# A nanobody against a halobacterial NUDIX protein

The target was a NUDIX domain-containing protein from Halobacteria: MAGTDDAAETNDDAIRVTARGVVTREEDDGRRGDGDSDEELLVERERDPAGEAFYRPLGGGVEFGEHSRDALRREFREELGVELAAISSLGTYEDVFTVAGETQHEVWRLYEADIAASWPYEEDAFTATEPETGEEIACVWKSVGELEGDGETFYPAAALSDL

The starting binder was a 115-residue nanobody: QVQLQESGGGLVQAGGSLRLSCAASGSLYDNYVLTWYRQAPGKQREWVATMVLSGTKKYASSVEGRFTLSRDNAKNTVYLQMNSLKPEDTAVYYCNLDTSTDDYWGQGTQVTVSS

A model of the two together, with the target as the first chain:
């Protein structure tokens, strides 16, 4: 425990592990006209402290003693009231970054998954709710091309090229 | 290691019924989800129905009211009772078992509904 005597500088560092579900749907061919990989990803739209939008797959933190697949199911149940099926690993990503002056260390466990409900696939946008805070989570369908566009930010960024 | 075997498919007239079975061999975990999918030729696979260990059952809107999930824990088998069958229900039906650590697929059983 090497640190200063000042408790306010803290040694409360933790590596956060999250499970995120990449849920896809097929977009209508006629709209785009290219006809092949017109798949859209379900993403949540968030804002950083500067007010700029960024996107990530739905999911959340893995709790101690919980398998990451089970965390993924729990997060979708909590936020959307839906069950997941056909969960398949896409890989693990890691980043060290800064939010509001604090170093964050995050490991993303990404999964492909289906939602076992029809309604999310039938809406172009909808709102989920974090049950503990009541915070609304904006959910939208976006293609990889849209997420790579100017001014758009997707986390984890390295996963986007693998999708 | 789990292996899944679907059975109970066949040819049936519109308005008829079939019961599909998905039998699991090997060890099952407490946290599992069993899902039926179907795939018609030239189409993407389609979610049909899902059962979780708690007993919660969810159905696609196209089959709700006509299809019913049930299970026999002594036989490690989940059933899909399909009533009031329509020609658009024609497909290969697959079961998927999703556990805490892995997912598993069966090989499929053909359902054909004649008009």
């Amino acid at each position: 425990m090497a640190g200063t005597d000042d408790a306010a500088e803290t040694n409360d560092d933790a590596i956060r592990v999250t499970a995120r579900g990449v849920v896809t749907r097929e977009e209508d061919d006629g709209r785009r006209g290219d006809g092949d990989s017109d798949e859209e990803l379900l993403v949540e739209r968030e804002r950083d402290p500067a007010g700029e939008a960024f996107y990530r797959p739905l999911g959340g933190g893995v709790e101690f003693g919980e398998h990451s697949r089970d965390a993924l199911r729990r997060e979708f149940r909590e936020e959307l009231g839906v069950e997941l099926a056909a969960i398949s690993s896409l890989g693990t990503y890691e980043d060290v970054f800064t939010v509001a002056g604090e170093t964050q260390h995050e490991v993303w466990r990404l999964y492909e998954a289906d939602i076992a409900a029809s309604w999310p696939y039938e809406e172009d946008a909808f709102t989920a709710t974090e049950p503990e805070t009541g915070e609304e989570i904006a959910c939208v369908w976006k293609s990889v091309g849209e997420l790579e566009g100017d001014g758009e930010t997707f986390y984890p960024a390295a996963a986007l090229s693998d999708l | 290691q789990v292996q899944l075997q679907e059975s109970g498919g066949g040819l049936v007239q519109a308005g008829g019924s079939l019961r599909l079975s998905c039998a699991a061999s090997g060890s099952l975990y407490d946290n599992y989800v069993l899902t039926w999918y179907r795939q018609a030729p030239g189409k993407q696979r389609e979610w049909v129905a899902t059962m979780v260990l708690s007993g919660t059952k969810k159905y696609a809107s196209s089959v709700e009211g006509r299809f019913t999930l049930s299970r026999d824990n002594a036989k490690n088998t989940v059933y899909l009772q399909m009533n009031s069958l329509k020609p658009e229900d024609t497909a290969v039906y697959y079961c998927n078992l999703d556990t805490s650590t892995d997912d598993y697929w069966g090989q499929g059983t053909q359902v054909t509904v004649s008009s």

Residues are numbered sequentially along each chain, not by an antibody scheme. The target site combined helical R69, D70 and R73 with loop residues H67, E83 to I87, D114, A116 and A117. The binder's CDR3 loop met the arginines, while framework residues Y37, W47 and W105 rested on the target's loops.

All structures and outcomes here were computed, not measured. Each variant was built on the best design so far, called the reference, and compared with it.

## D98→V/T101→Y

In CDR3, D98 formed salt bridges with target R69 and R73 and touched I87, while T101 made a backbone hydrogen bond to R69. The changes made for a far worse predicted binder. No reliable pose emerged; lost charge pairing or tyrosine's bulk may have been responsible.

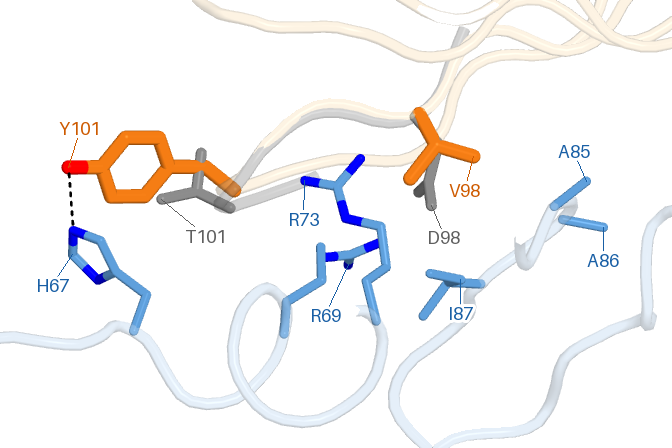
D98→V/T101→Y near target H67, R69 and R73, with old side chains gray, new ones orange and target residues blue. These views use one predicted model apiece and draw its polar contacts as dashes; the description keeps to bonds found in a majority of the models.

## N96→W/D98→R

Binder N96 lay against target A86, near D98 and its arginine partners. Grafting these changes onto the reference greatly loosened its modelled grip. The pose was uncertain, but R98 could have been repelled by the target's arginines, and tryptophan may have crowded A86.

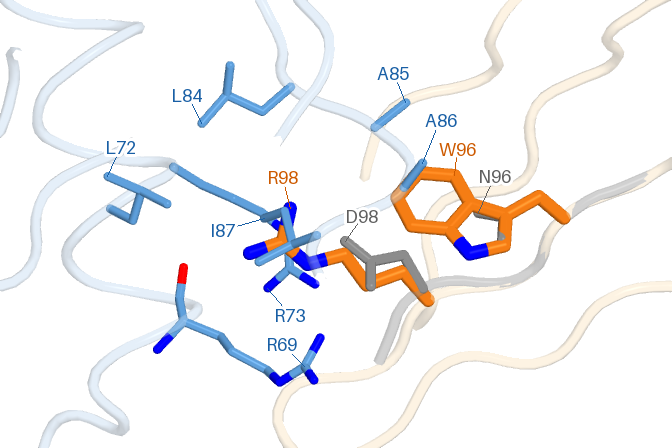
N96→W/D98→R laid onto the reference pose, near target R69, R73 and A86.

## S100→R/D102→L

Binder S100 touched target H67 and hydrogen-bonded to D70, whereas D102 only grazed R69. Binding was expected to be far weaker than the reference's. The complex could not be placed reliably; possibly arginine was too long for the space serine had occupied.

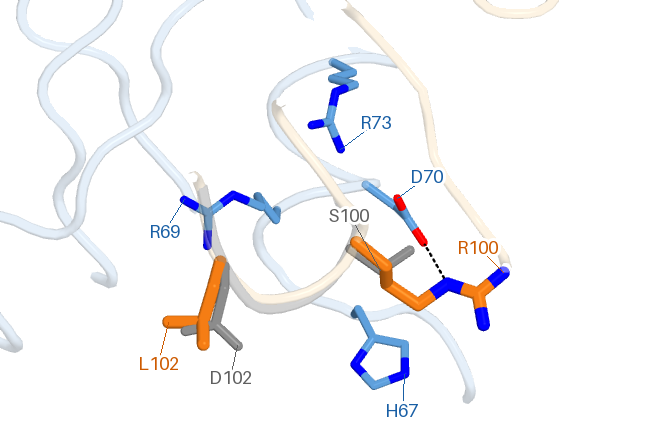
S100→R/D102→L beside target H67, R69 and D70.

## N31→D/D103→F

N31, in CDR1, hydrogen-bonded to target D70, and binder D103 brushed R69, I87 and S88. All told, the variant was predicted to bind more weakly. F103 settled against target S88 and D102 gained a backbone hydrogen bond to R69, but D31 kept no stable contact, plausibly because its carboxylate repelled D70.

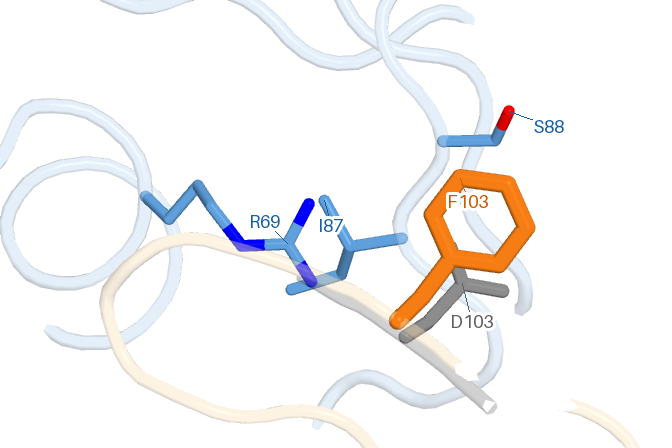
D103→F beside target R69, I87 and S88.

## V52→I/T101→I

V52, in CDR2, rested on target E83, and the T101 backbone bonded to R69. The two isoleucines made for a worse binder in the prediction. Without a dependable pose, the contacts offered no explanation, although both changes added hydrocarbon beside charged target residues.

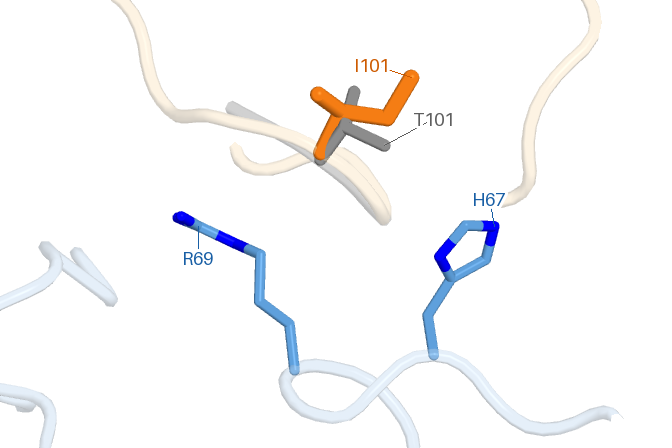
T101→I beside target H67 and R69.

## D98→W/D103→Y

Binder D98 paired with target R69 and R73, while D103 skimmed the site's edge. Introducing the two aromatics sharply loosened the predicted grip. No trustworthy pose resulted, and the large rings were probably poor substitutes for compact, polar groups.

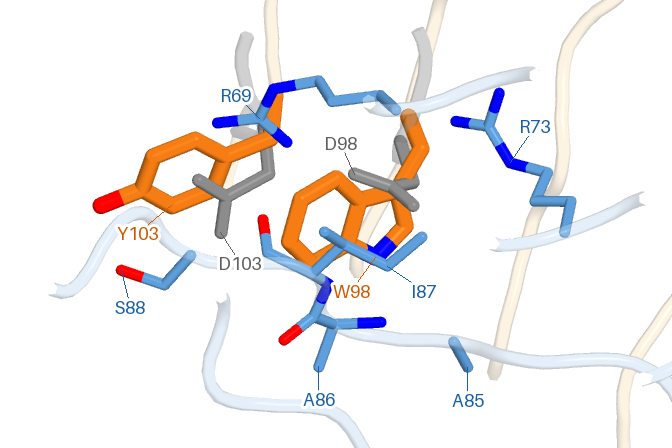
D98→W/D103→Y laid onto the reference pose, near target R69, R73 and I87.

## V33→I/D98→Y

V33, in CDR1, lightly touched target L84 and R73, one of D98's salt-bridge partners. Expected binding fell far below the reference's, and the pose was unresolved. Every replacement of D98 had now accompanied a large loss, which implicated the aspartate, although it was never changed alone.

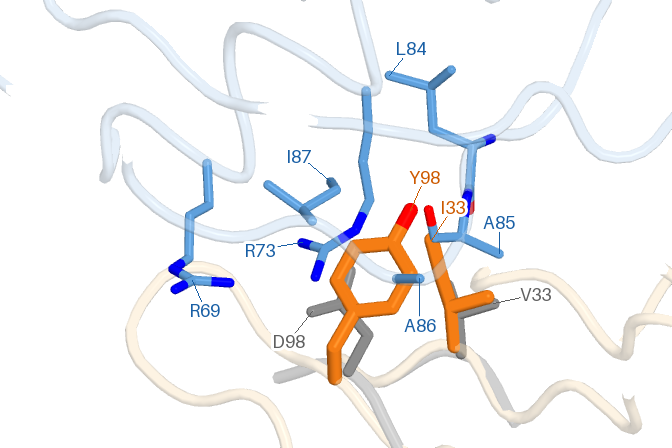
V33→I/D98→Y laid onto the reference pose, near target R69, R73 and L84.

## T99→G/D103→N

Binder T99 made a backbone hydrogen bond to target R73; D103 had only marginal contacts. Overall, modelled binding was much weaker, with no well-defined pose. Glycine can form the same backbone bond, so any harm it did may have come from making CDR3 more flexible.

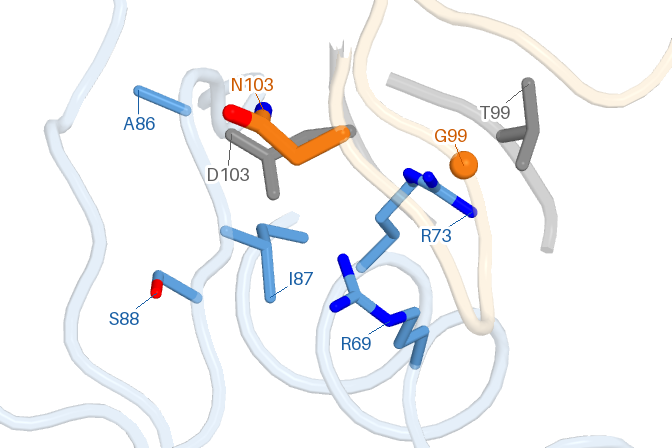
T99→G/D103→N laid onto the reference pose, near target R69, R73 and I87.

## N96→D/D103→S

Binder N96 contacted target A86, and D103 grazed R69, I87 and S88. This pair made for a better predicted binder and became the reference. D96 stayed against A86 and hydrogen-bonded to its backbone, D98 gained contact with A85, and S103 remained peripheral. The new bond or the smaller, neutral serine may have helped seat CDR3.

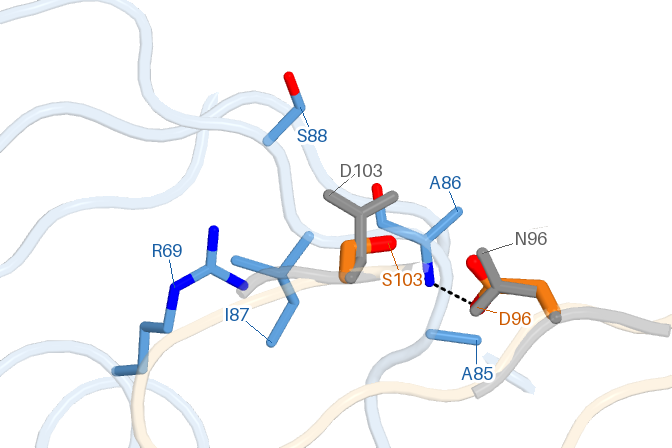
N96→D/D103→S beside target R69, A85, A86 and I87.

## D96→T/T99→S

Binder D96 now bonded to the backbone of target A86, and T99 to R73. Grafting on these changes loosened the computed grip. S99 kept its backbone bond, but T96 had no lasting contact, perhaps because threonine lacked the reach. New hydrogen bonds from D98 to target R73, and from S103 to R69 and I87, apparently did not compensate.

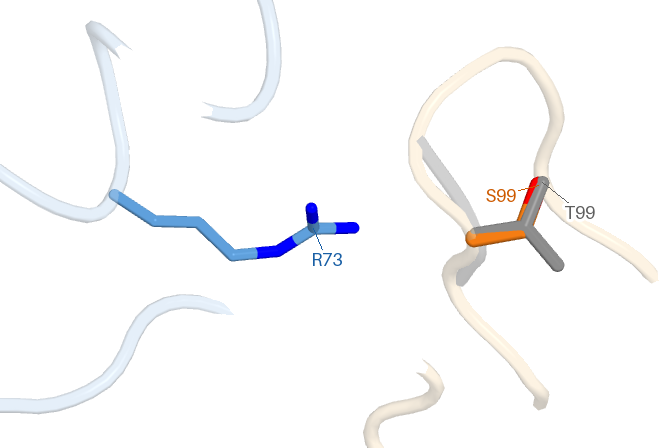
T99→S beside target R73.

## V33→M/T101→Y

Binder V33 brushed target R73 and L84, while T101 lay against H67 and bonded to R69 through its backbone. Binding was expected to be much weaker than the reference's. The pose was unreliable, but either larger side chain could have obstructed a close approach.

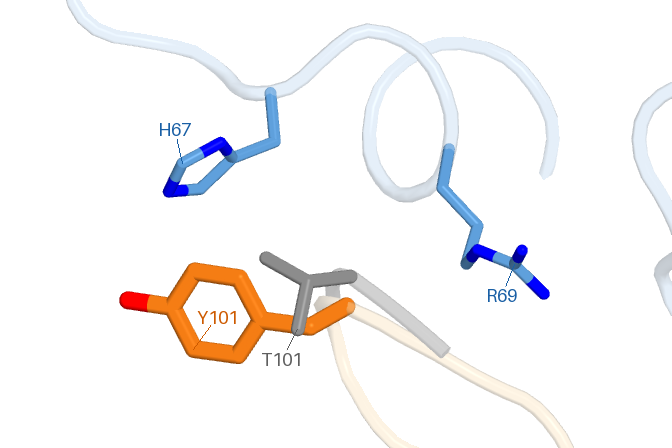
T101→Y beside target H67 and R69.

## S100→A/T101→L

Binder S100 and T101 both touched target H67, and they bonded to D70 and R69, respectively. Taken together, the changes weakened predicted binding greatly. No dependable pose remained. Removing both hydroxyls probably left the loop ill matched to this polar patch.

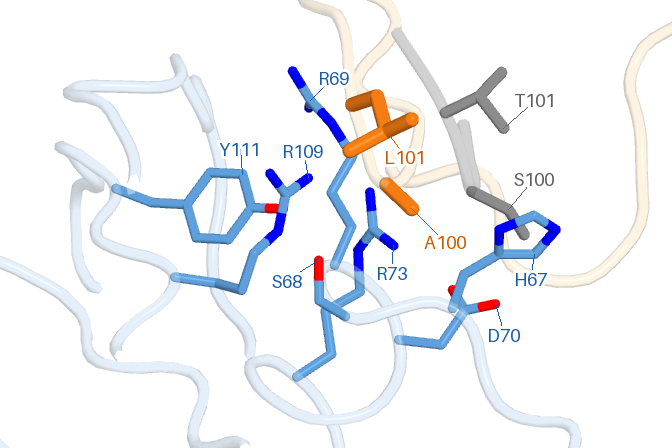
S100→A/T101→L laid onto the reference pose, near target H67, R69 and D70.

## K58→T/D102→G

K58, in CDR2, scarcely reached target A116, and binder D102 only skirted R69. The changes made for a far better modelled binder, and both were carried forward. T58 hydrogen-bonded to the backbone of A116, while G102 stayed marginal. D98 gained packing against target I87, and T101 lost its bond to R69. Threonine's short, polar side chain may have added an anchor, or glycine may have let CDR3 resettle; their contributions were not separated.

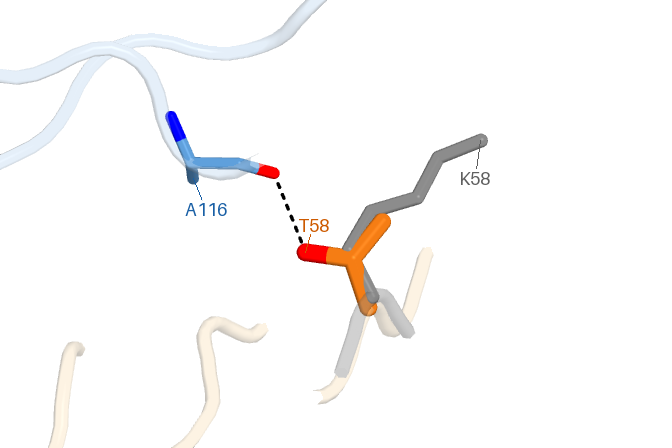
K58→T beside target A116.

## D98→S/T99→S

In the new reference, D98 lay along target A85 to I87 and hydrogen-bonded to the backbone of A86 and I87. Both D98 and T99 made backbone bonds to R73. With the two serines, expected binding was far weaker, and the pose was uncertain. Because S99 had earlier preserved its bond, losing the carboxylate was the likelier cause.

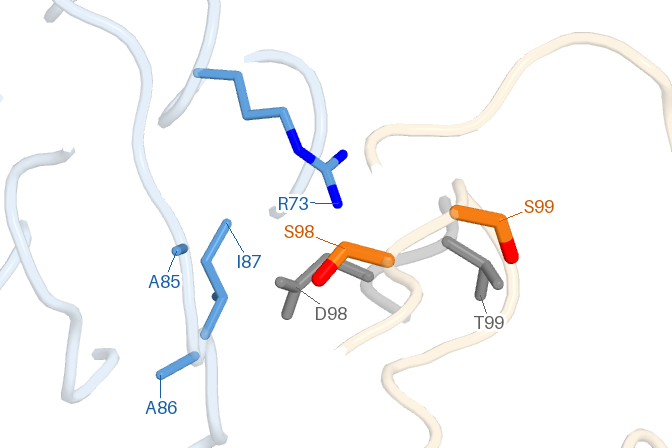
D98→S/T99→S beside target R73, A85, A86 and I87.

## S100→Q/S103→Y

Binder S100 touched target H67 and bonded to D70; S103 grazed R69 and I87. All told, the variant was predicted to bind much more weakly. Q100 stayed on H67 but exchanged the D70 bond for a backbone bond to R69, which T99 also gained. Y103 met target A86, while D96 lost its bond there and W105 its packing; T101 left H67. The larger residues seemed to displace their neighbours.

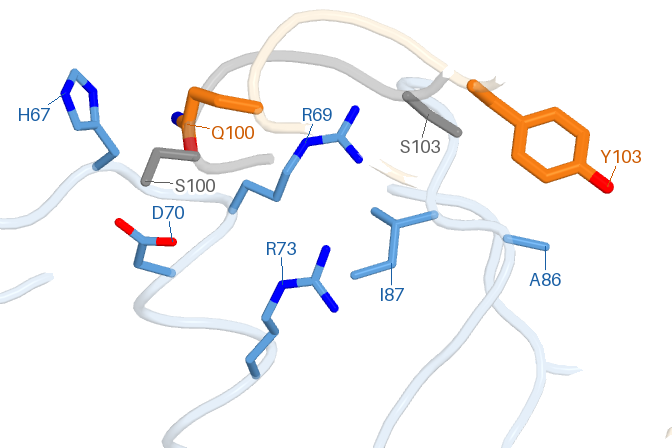
S100→Q/S103→Y beside target H67, R69, D70 and A86.

## L53→S/D96→N

L53, in CDR2, had no persistent target contact, and D96 bonded to the backbone of target A86. Grafting on these changes left the predicted grip about the same, so the reference was retained. S53 was likewise unengaged, while N96 touched A86 and kept the bond. This suggested that position 96 did not require a negative charge.

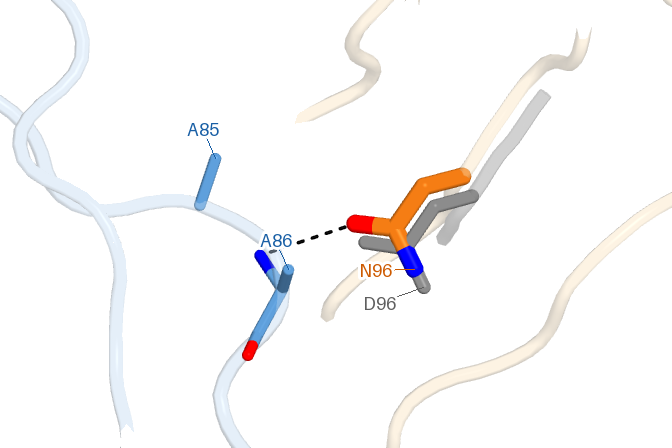
D96→N beside target A85 and A86.

## What the target asked of a binder

The best design carried K58→T/N96→D/D102→G/D103→S, with a confidently modelled interface and far better predicted binding than the start.

Its sequence was: QVQLQESGGGLVQAGGSLRLSCAASGSLYDNYVLTWYRQAPGKQREWVATMVLSGTKTYASSVEGRFTLSRDNAKNTVYLQMNSLKPEDTAVYYCDLDTSTGSYWGQGTQVTVSS

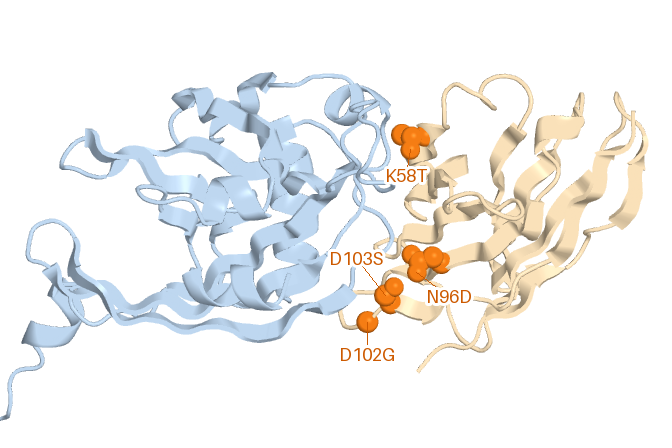
The final complex, with the target pale blue, the binder pale orange and the changed side chains as orange spheres.

The predictions favored compact, polar CDR3 residues. Foremost was aspartate at 98, which initially paired with target R69 and R73 and finally bonded to the backbone of A86 and I87. Aspartate or asparagine suited position 96, T99 supplied a backbone bond to R73, and S100 and T101 fitted the target's H67 and D70 patch. Threonine at 58, bonded to target A116, and small residues at 102 and 103 accompanied the gains. Around these, binder Y37, W47 and W105 provided aromatic cover for target A86, A116 and A117, although they were never varied.

The predictions disfavored replacing D98 or S100, larger hydrophobic or aromatic residues at 101 to 103, an acid at 31, threonine at 96 and glycine at 99. Because every variant contained two changes, each of these single-position preferences remained an inference.